# Nanobody variants against an AmtR-like protein

The target is an AmtR-like protein from Euryarchaeota.

Target sequence: MKEHVKDKKTAIMGAALKLFTERGFHGTSTAQISKNAGVATGTLFNYFPTKEDLINSLYFEVKGNLGHSMGVGLEAETTFQDKLKRIWSNLVNWGVNNQEEFLFVGQFCSSPYITKFTRDEVMKEYVFLHNFVDEGIKTGEVRDFPAELVIAMFYQGSREVVNLILDSDSSLDKNKIIADGFQILWRGLAKV

Starting nanobody (the binder, numbered sequentially): EVQLQESGGGLVQAGGSLRLSCAASGRTSSLGGMGWFRQAPGKEREFVAEILWSSGTTYYADSVKGRFTISRDNAKNTVYLQMNSLKPEDTAVYYCAARERFDPFVAYWGQGTQVTVSS

All structures and binding effects described here come from computation rather than experiment.

## p.Ser54Tyr

With p.Ser54Tyr, predicted affinity increases over the starting design. In CDR2, Ser54 only grazes target Glu61 and Asn65, whereas the longer tyrosine rests against target Phe60, a plausible aromatic partner. The binder also repositions: its Phe47 and Glu50 settle against target His68, while its Arg45 loses a hydrogen bond to the target Glu75 backbone. The gain may therefore extend beyond the new ring contact. This variant becomes the running best.

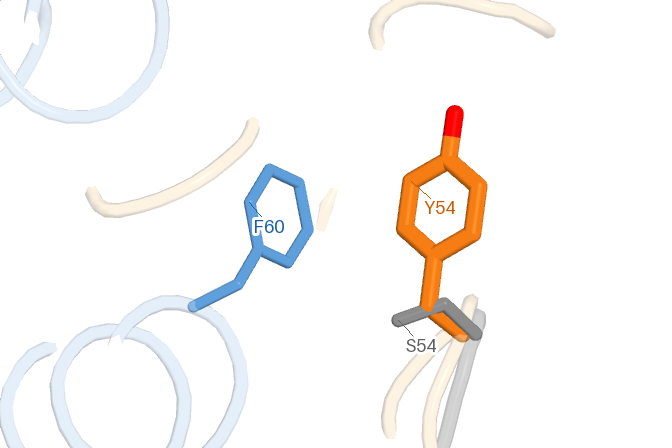
p.Ser54Tyr beside target Phe60, with the old side chain gray, the new one orange and target residues blue. Only one of the repeated predictions is pictured each time, with dashes for its possible hydrogen bonds; some don't hold up in repeat predictions, and the text doesn't count them.

## p.Glu50Leu + p.Phe105Tyr

This variant is predicted to bind far more weakly than the running best and is dropped. No reliable complex emerges, so only the old contacts offer clues. Glu50 in CDR2 hydrogen-bonds to target His68, which a leucine side chain cannot do. Phe105 in CDR3 lies against target Leu74, Ile87 and Phe132, a hydrophobic patch that may tolerate a hydroxyl poorly. Either mutation could be responsible.

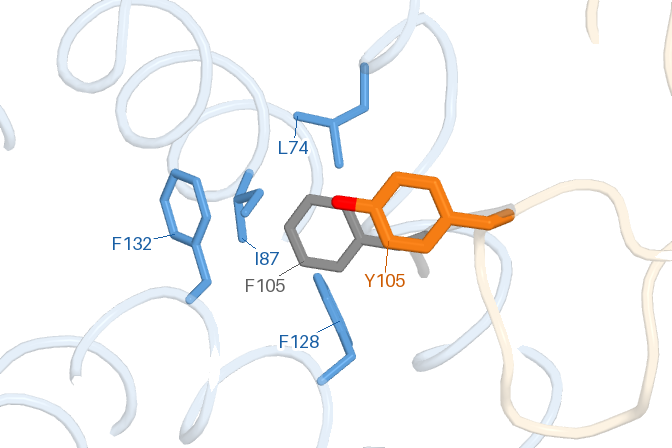
p.Phe105Tyr with target Leu74, Ile87, Phe128 and Phe132.

## p.Asp103Pro + p.Pro104Gly

Predicted affinity falls sharply when these CDR3 neighbors change, and neither mutation is kept. Pro103 retains the aspartate's contact with target Phe128 and adds target Lys124. Gly104 trades the proline's packing on target Met70 for a backbone hydrogen bond to target Glu125. The binder shifts, and its Phe47 and Glu50 leave target His68. Moving a rigid proline and introducing a flexible glycine probably reshapes the loop.

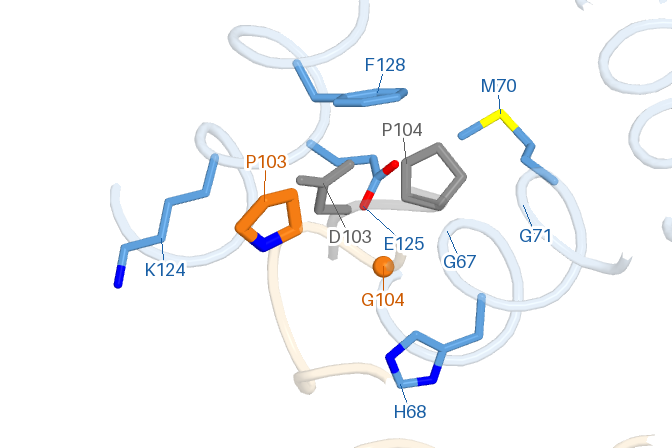
p.Asp103Pro + p.Pro104Gly with target Met70, Lys124, Glu125 and Phe128.

## p.Leu52Asp + p.Tyr59Lys

This CDR2 pair is predicted to be strongly deleterious and is discarded. The model finds no dependable binding arrangement. In the running best, Leu52 covers target Gly64 and Asn65, while the binder's Tyr59 hydrogen-bonds to Asn65 and leans on target His68. Charged replacements may be costly to bury against this helix.

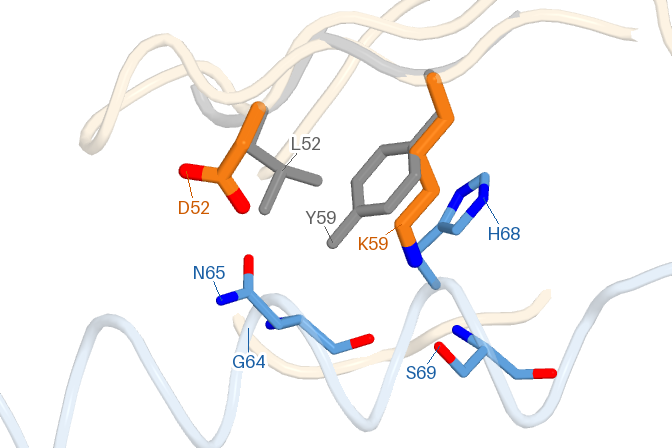
p.Leu52Asp + p.Tyr59Lys near target Gly64, Asn65 and His68.

## p.Leu52Met + p.Arg101Tyr

Together, these mutations are predicted to bind the target more tightly. In CDR2, Met52 reaches target Asn65 and His68, where leucine touched Gly64 and Asn65. In CDR3, Arg101 packed on target Phe60 and formed a salt bridge with target Glu121, but sat near the like charge of target Lys124.

Tyr101 gives up both charge interactions, hydrogen-bonds to the Phe60 backbone and lies along target Phe60, Lys63 and Gly64. Glycine leaves the helix surface open, which may suit a flat ring. The binder's Phe102 moves from Phe60 and Gly64 to target Leu66 and Met70. The two contributions cannot be separated, and both mutations join the running best.

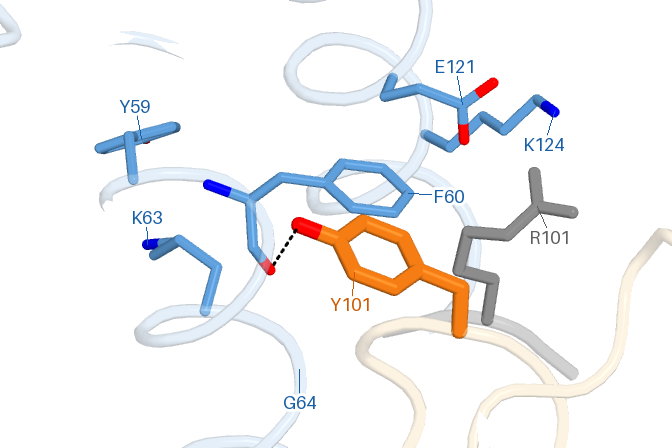
p.Arg101Tyr with target Phe60, Lys63, Gly64, Glu121 and Lys124.

## p.Phe105Gln

Predicted affinity decreases steeply with p.Phe105Gln, so phenylalanine stays. Its ring contacts target Leu74, Ile87, Phe128 and Phe132, whereas glutamine keeps only Leu74 and Phe128. The binder's Tyr101 and Phe102 also lose some of their packing. As the sole mutation, it shows that position 105 matters, probably because a polar amide fills this nonpolar patch poorly.

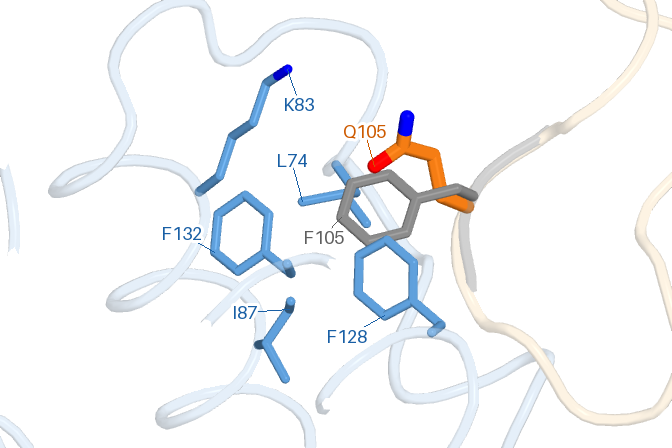
p.Phe105Gln among target Leu74, Ile87, Phe128 and Phe132.

## p.Ser55His + p.Val106Asp

The variant is predicted to bind much more weakly and is set aside. In CDR2, His55 touches target Glu61 and Asn65 but lacks the serine's hydrogen bond to Asn65. In CDR3, Val106 packed on target Glu75, which Asp106 hardly reaches, possibly because the two negative charges repel. The binder also moves, taking its Phe47 and Tyr59 off target His68.

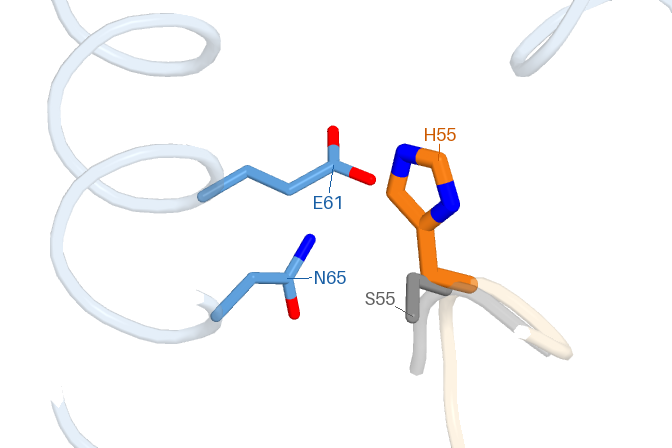
p.Ser55His beside target Glu61 and Asn65.

## p.Ser29Phe + p.Val106Ile

Predicted affinity rises, and this variant becomes the running best. Position 29 in CDR1 has no stable target contact as either residue. Ile106 packs on target Glu75 as valine did, and its extra carbon may cover the glutamate's aliphatic portion better. Elsewhere, the binder's Arg99 stops packing on target His68. The contacts do not clearly explain the gain or assign it to either mutation.

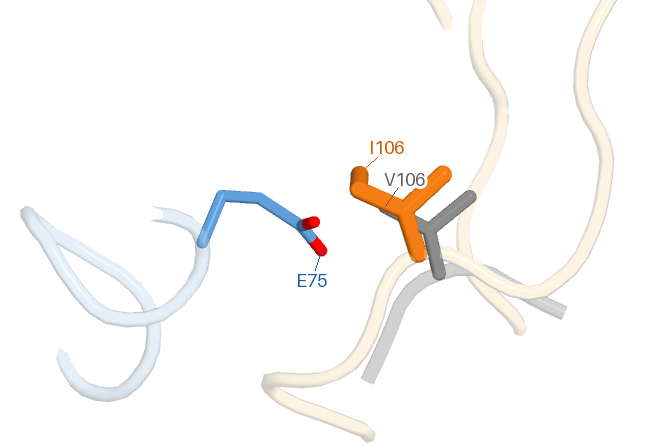
p.Val106Ile against target Glu75.

## p.Leu31Ile + p.Tyr101Leu

This combination is predicted to be deleterious and is not retained. Neither residue at position 31 in CDR1 engages the target consistently. Leu101 only brushes target Phe60, losing the tyrosine's hydrogen bond and its contacts with target Lys63 and Gly64. The binder's Phe102 also withdraws from target Leu66 and Met70. Position 101 is the likelier cause, though it does not change alone.

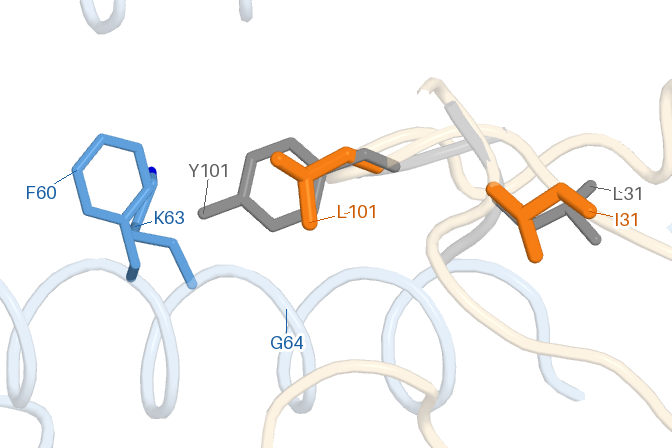
p.Leu31Ile + p.Tyr101Leu, with target Phe60, Lys63 and Gly64.

## p.Tyr101Phe + p.Phe105Trp

A large decrease in predicted affinity follows these aromatic swaps, leaving the running best unchanged. Phe101 still meets target Phe60, but has no hydroxyl for the backbone hydrogen bond and loses target Lys63 and Gly64. Trp105 touches the same target residues as phenylalanine, while the binder's Pro104 loses target Ile87. The missing hydroxyl, crowding by the larger ring, or both may account for the result.

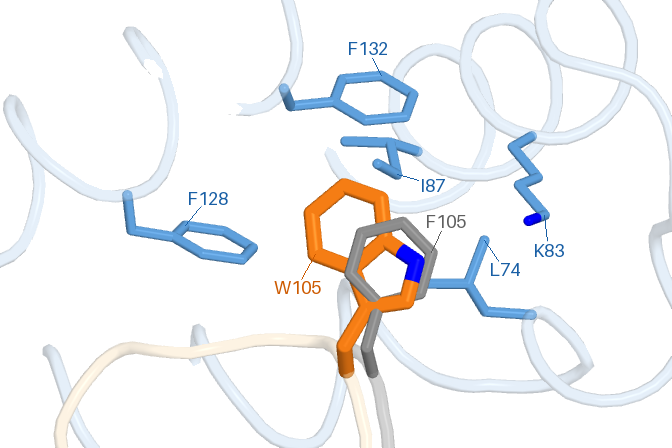
p.Phe105Trp among target Leu74, Ile87, Phe128 and Phe132.

## p.Arg99Lys

With p.Arg99Lys alone, the binder is predicted to bind far more weakly, so arginine remains. Lysine at this CDR3 position preserves the positive charge and the hydrogen bond to the target Gly67 backbone, but no longer packs on that glycine. The binder shifts, pulling its Met52 off target Asn65 and His68 and its Tyr54 off target Phe60. Arginine's broad, flat guanidinium group may seat the binder on the helix in a way that charge alone cannot.

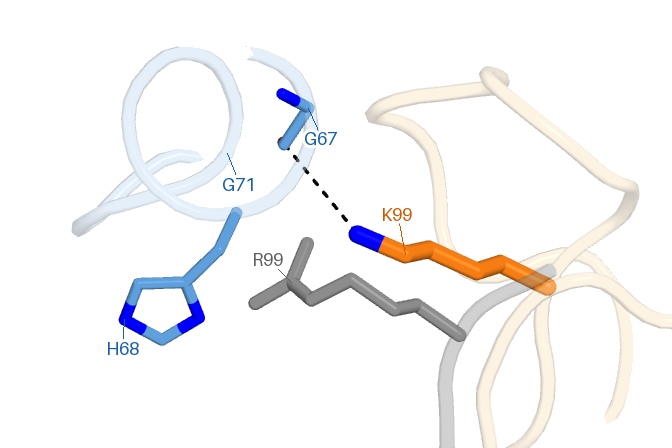
p.Arg99Lys near target Gly67, His68 and Gly71.

## p.Met52Leu + p.Phe105Tyr

Predicted affinity falls for this pair, which is not carried forward. Restoring Leu52 exchanges contact with target His68 for Gly64. Tyr105 keeps target Leu74 and Phe128 but loses Ile87 and Phe132, as glutamine did, again suggesting that a polar tip fits badly here. The binder's Ser55 and Thr57 lose their hydrogen bonds to target Asn65, although its Tyr59 gains one, and Tyr101 loses its bond to target Phe60. Either mutation may contribute.

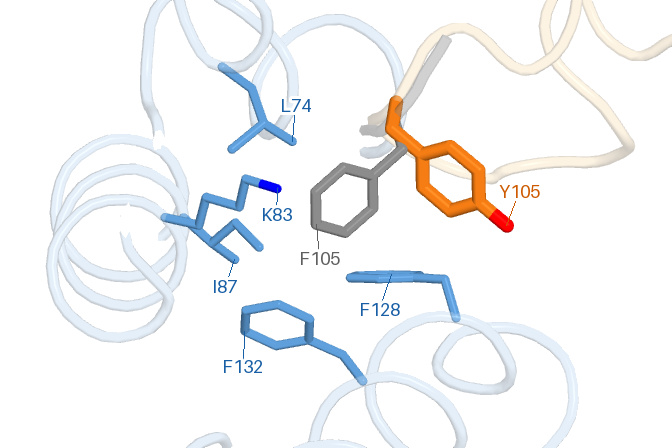
p.Phe105Tyr among target Leu74, Ile87, Phe128 and Phe132.

## p.Ser55His + p.Tyr101His

The double histidine variant is predicted to bind more weakly and is left behind. His55 contacts target Met13 and Glu61 but forfeits the serine's hydrogen bond to target Asn65. His101 abandons target Phe60, Lys63 and Gly64 and merely skims target Glu121. Histidine seems too short to take tyrosine's place, although both sites lose a hydrogen bond and either could matter.

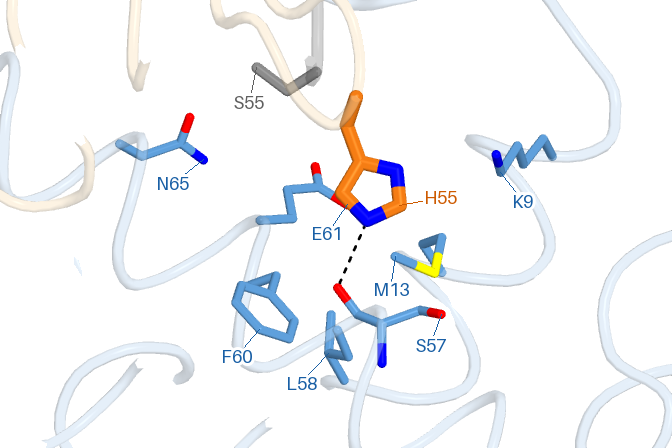
p.Ser55His with target Met13, Glu61 and Asn65.

## p.Gly56Ser + p.Tyr101Arg

These mutations are predicted to be highly deleterious together, and the running best stands. Position 56 in CDR2 makes no lasting target contact before or after, though losing glycine could constrain the loop. The restored Arg101 packs on target Phe60 without the tyrosine's hydrogen bond or its reach to target Lys63 and Gly64. The binder reorients, and its Tyr54 and Ser55 leave target Phe60 and Glu61, respectively.

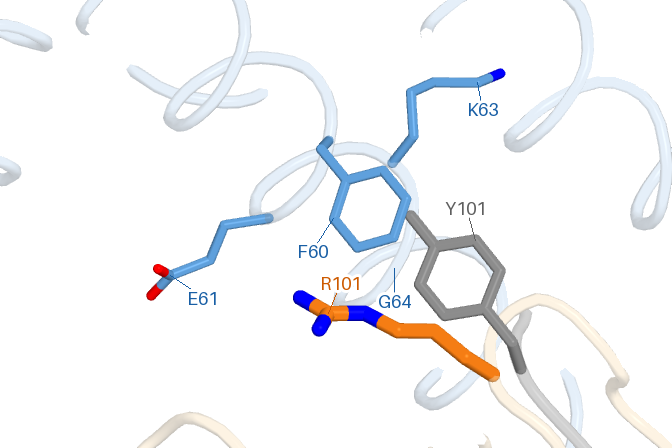
p.Tyr101Arg near target Phe60, Lys63 and Gly64.

## p.Arg99Gly + p.Asp103Asn

Here predicted affinity decreases greatly, and the variant is dropped. Its placement on the target is too uncertain to give new contacts. Glycine removes the side chain that packs on and hydrogen-bonds to target Gly67, while Asn103 neutralizes a residue lying against target Phe128. Given the lysine result, losing Arg99 is the more probable cause.

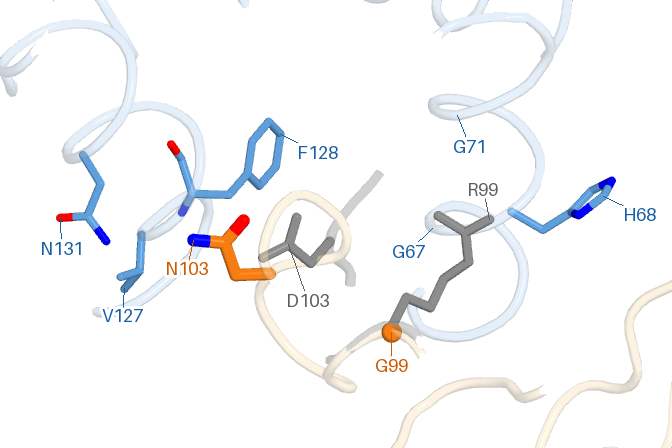
p.Arg99Gly + p.Asp103Asn near target Gly67 and Phe128.

## p.Arg99Asn + p.Phe105Asp

This variant is predicted to bind much more weakly and is not adopted. It yields no trustworthy bound structure. Asparagine is probably too short to reproduce the arginine's hold on target Gly67, and aspartate would bring a charge to the hydrophobic patch of target Leu74, Ile87, Phe128 and Phe132. Both positions have already proved sensitive to single mutations.

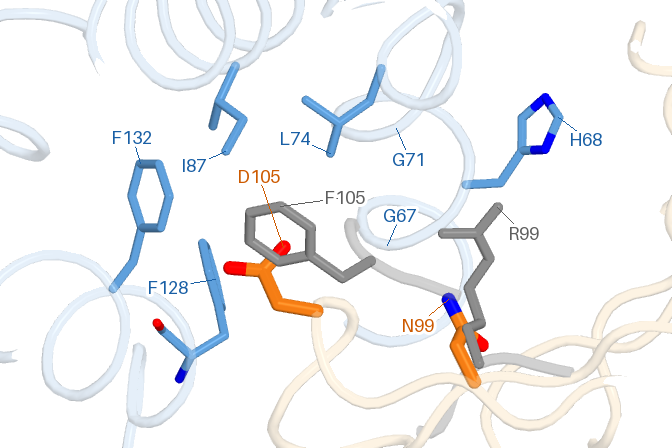
p.Arg99Asn + p.Phe105Asp with target Gly67, Leu74, Ile87, Phe128 and Phe132.

## p.Gly33Phe + p.Tyr101Leu

Predicted affinity falls, so neither mutation is kept. Gly33 in CDR1 has no regular target partner, whereas Phe33 lies on target Gly64, Gly67 and His68. Leu101 keeps Gly64 but loses target Phe60 and Lys63, along with the hydrogen bond. The binder shifts, and its Met52 slides from target Asn65 and His68 to Glu61 and Gly64. The new ring's contacts apparently do not offset these losses, and its own effect remains unknown.

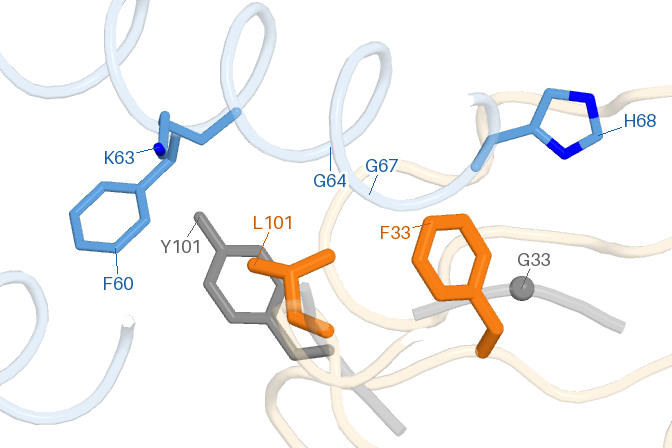
p.Gly33Phe + p.Tyr101Leu with target Phe60, Lys63, Gly64, Gly67 and His68.

## The resulting design

The best design overall carries p.Ser29Phe + p.Leu52Met + p.Ser54Tyr + p.Arg101Tyr + p.Val106Ile. It is predicted to bind far more tightly than the starting nanobody, and its interface is modelled with confidence.

Final sequence: EVQLQESGGGLVQAGGSLRLSCAASGRTFSLGGMGWFRQAPGKEREFVAEIMWYSGTTYYADSVKGRFTISRDNAKNTVYLQMNSLKPEDTAVYYCAAREYFDPFIAYWGQGTQVTVSS

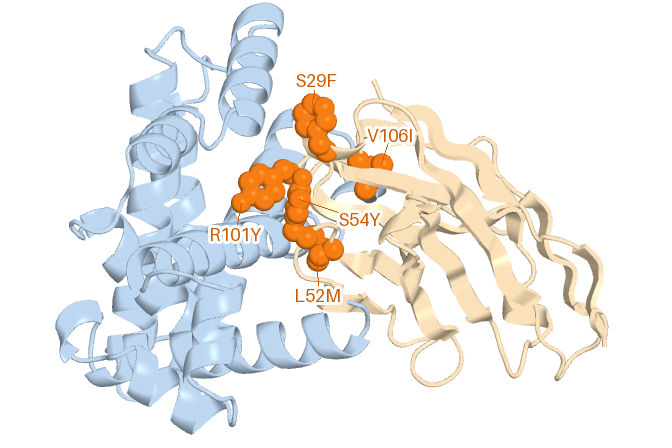
The final complex, with the target pale blue, the binder pale orange and side chains that differ from the start as orange spheres.

## What this target wants from a binder

The predictions favor a nonpolar CDR3 surface, with Phe102 against target Leu66, Met70 and Phe128, and Pro104 and Phe105 on the patch around target Leu74, Ile87 and Phe128. Along the target helix, they favor Arg99 on Gly67, Tyr101 hydrogen-bonded to the Phe60 backbone, and Tyr54 packed on Phe60. Single mutations support the choices at binder positions 54, 99 and 105, while the other preferences rest on paired mutations or contacts alone.

Around this core, the favored binder has Met52 and Tyr59 against target His68, Glu50 hydrogen-bonded to it, small hydroxyl side chains at 55 and 57 for target Asn65, and an aliphatic residue at 106 for target Glu75. Phe29 has no evident interface role.

The predictions argue against replacing Arg99 or Tyr101, even with close relatives, and against polar or larger residues at 105. Charges at 52 and 59, an acid at 106, histidine at 55 and moving the CDR3 proline also appear only in variants predicted to bind more weakly.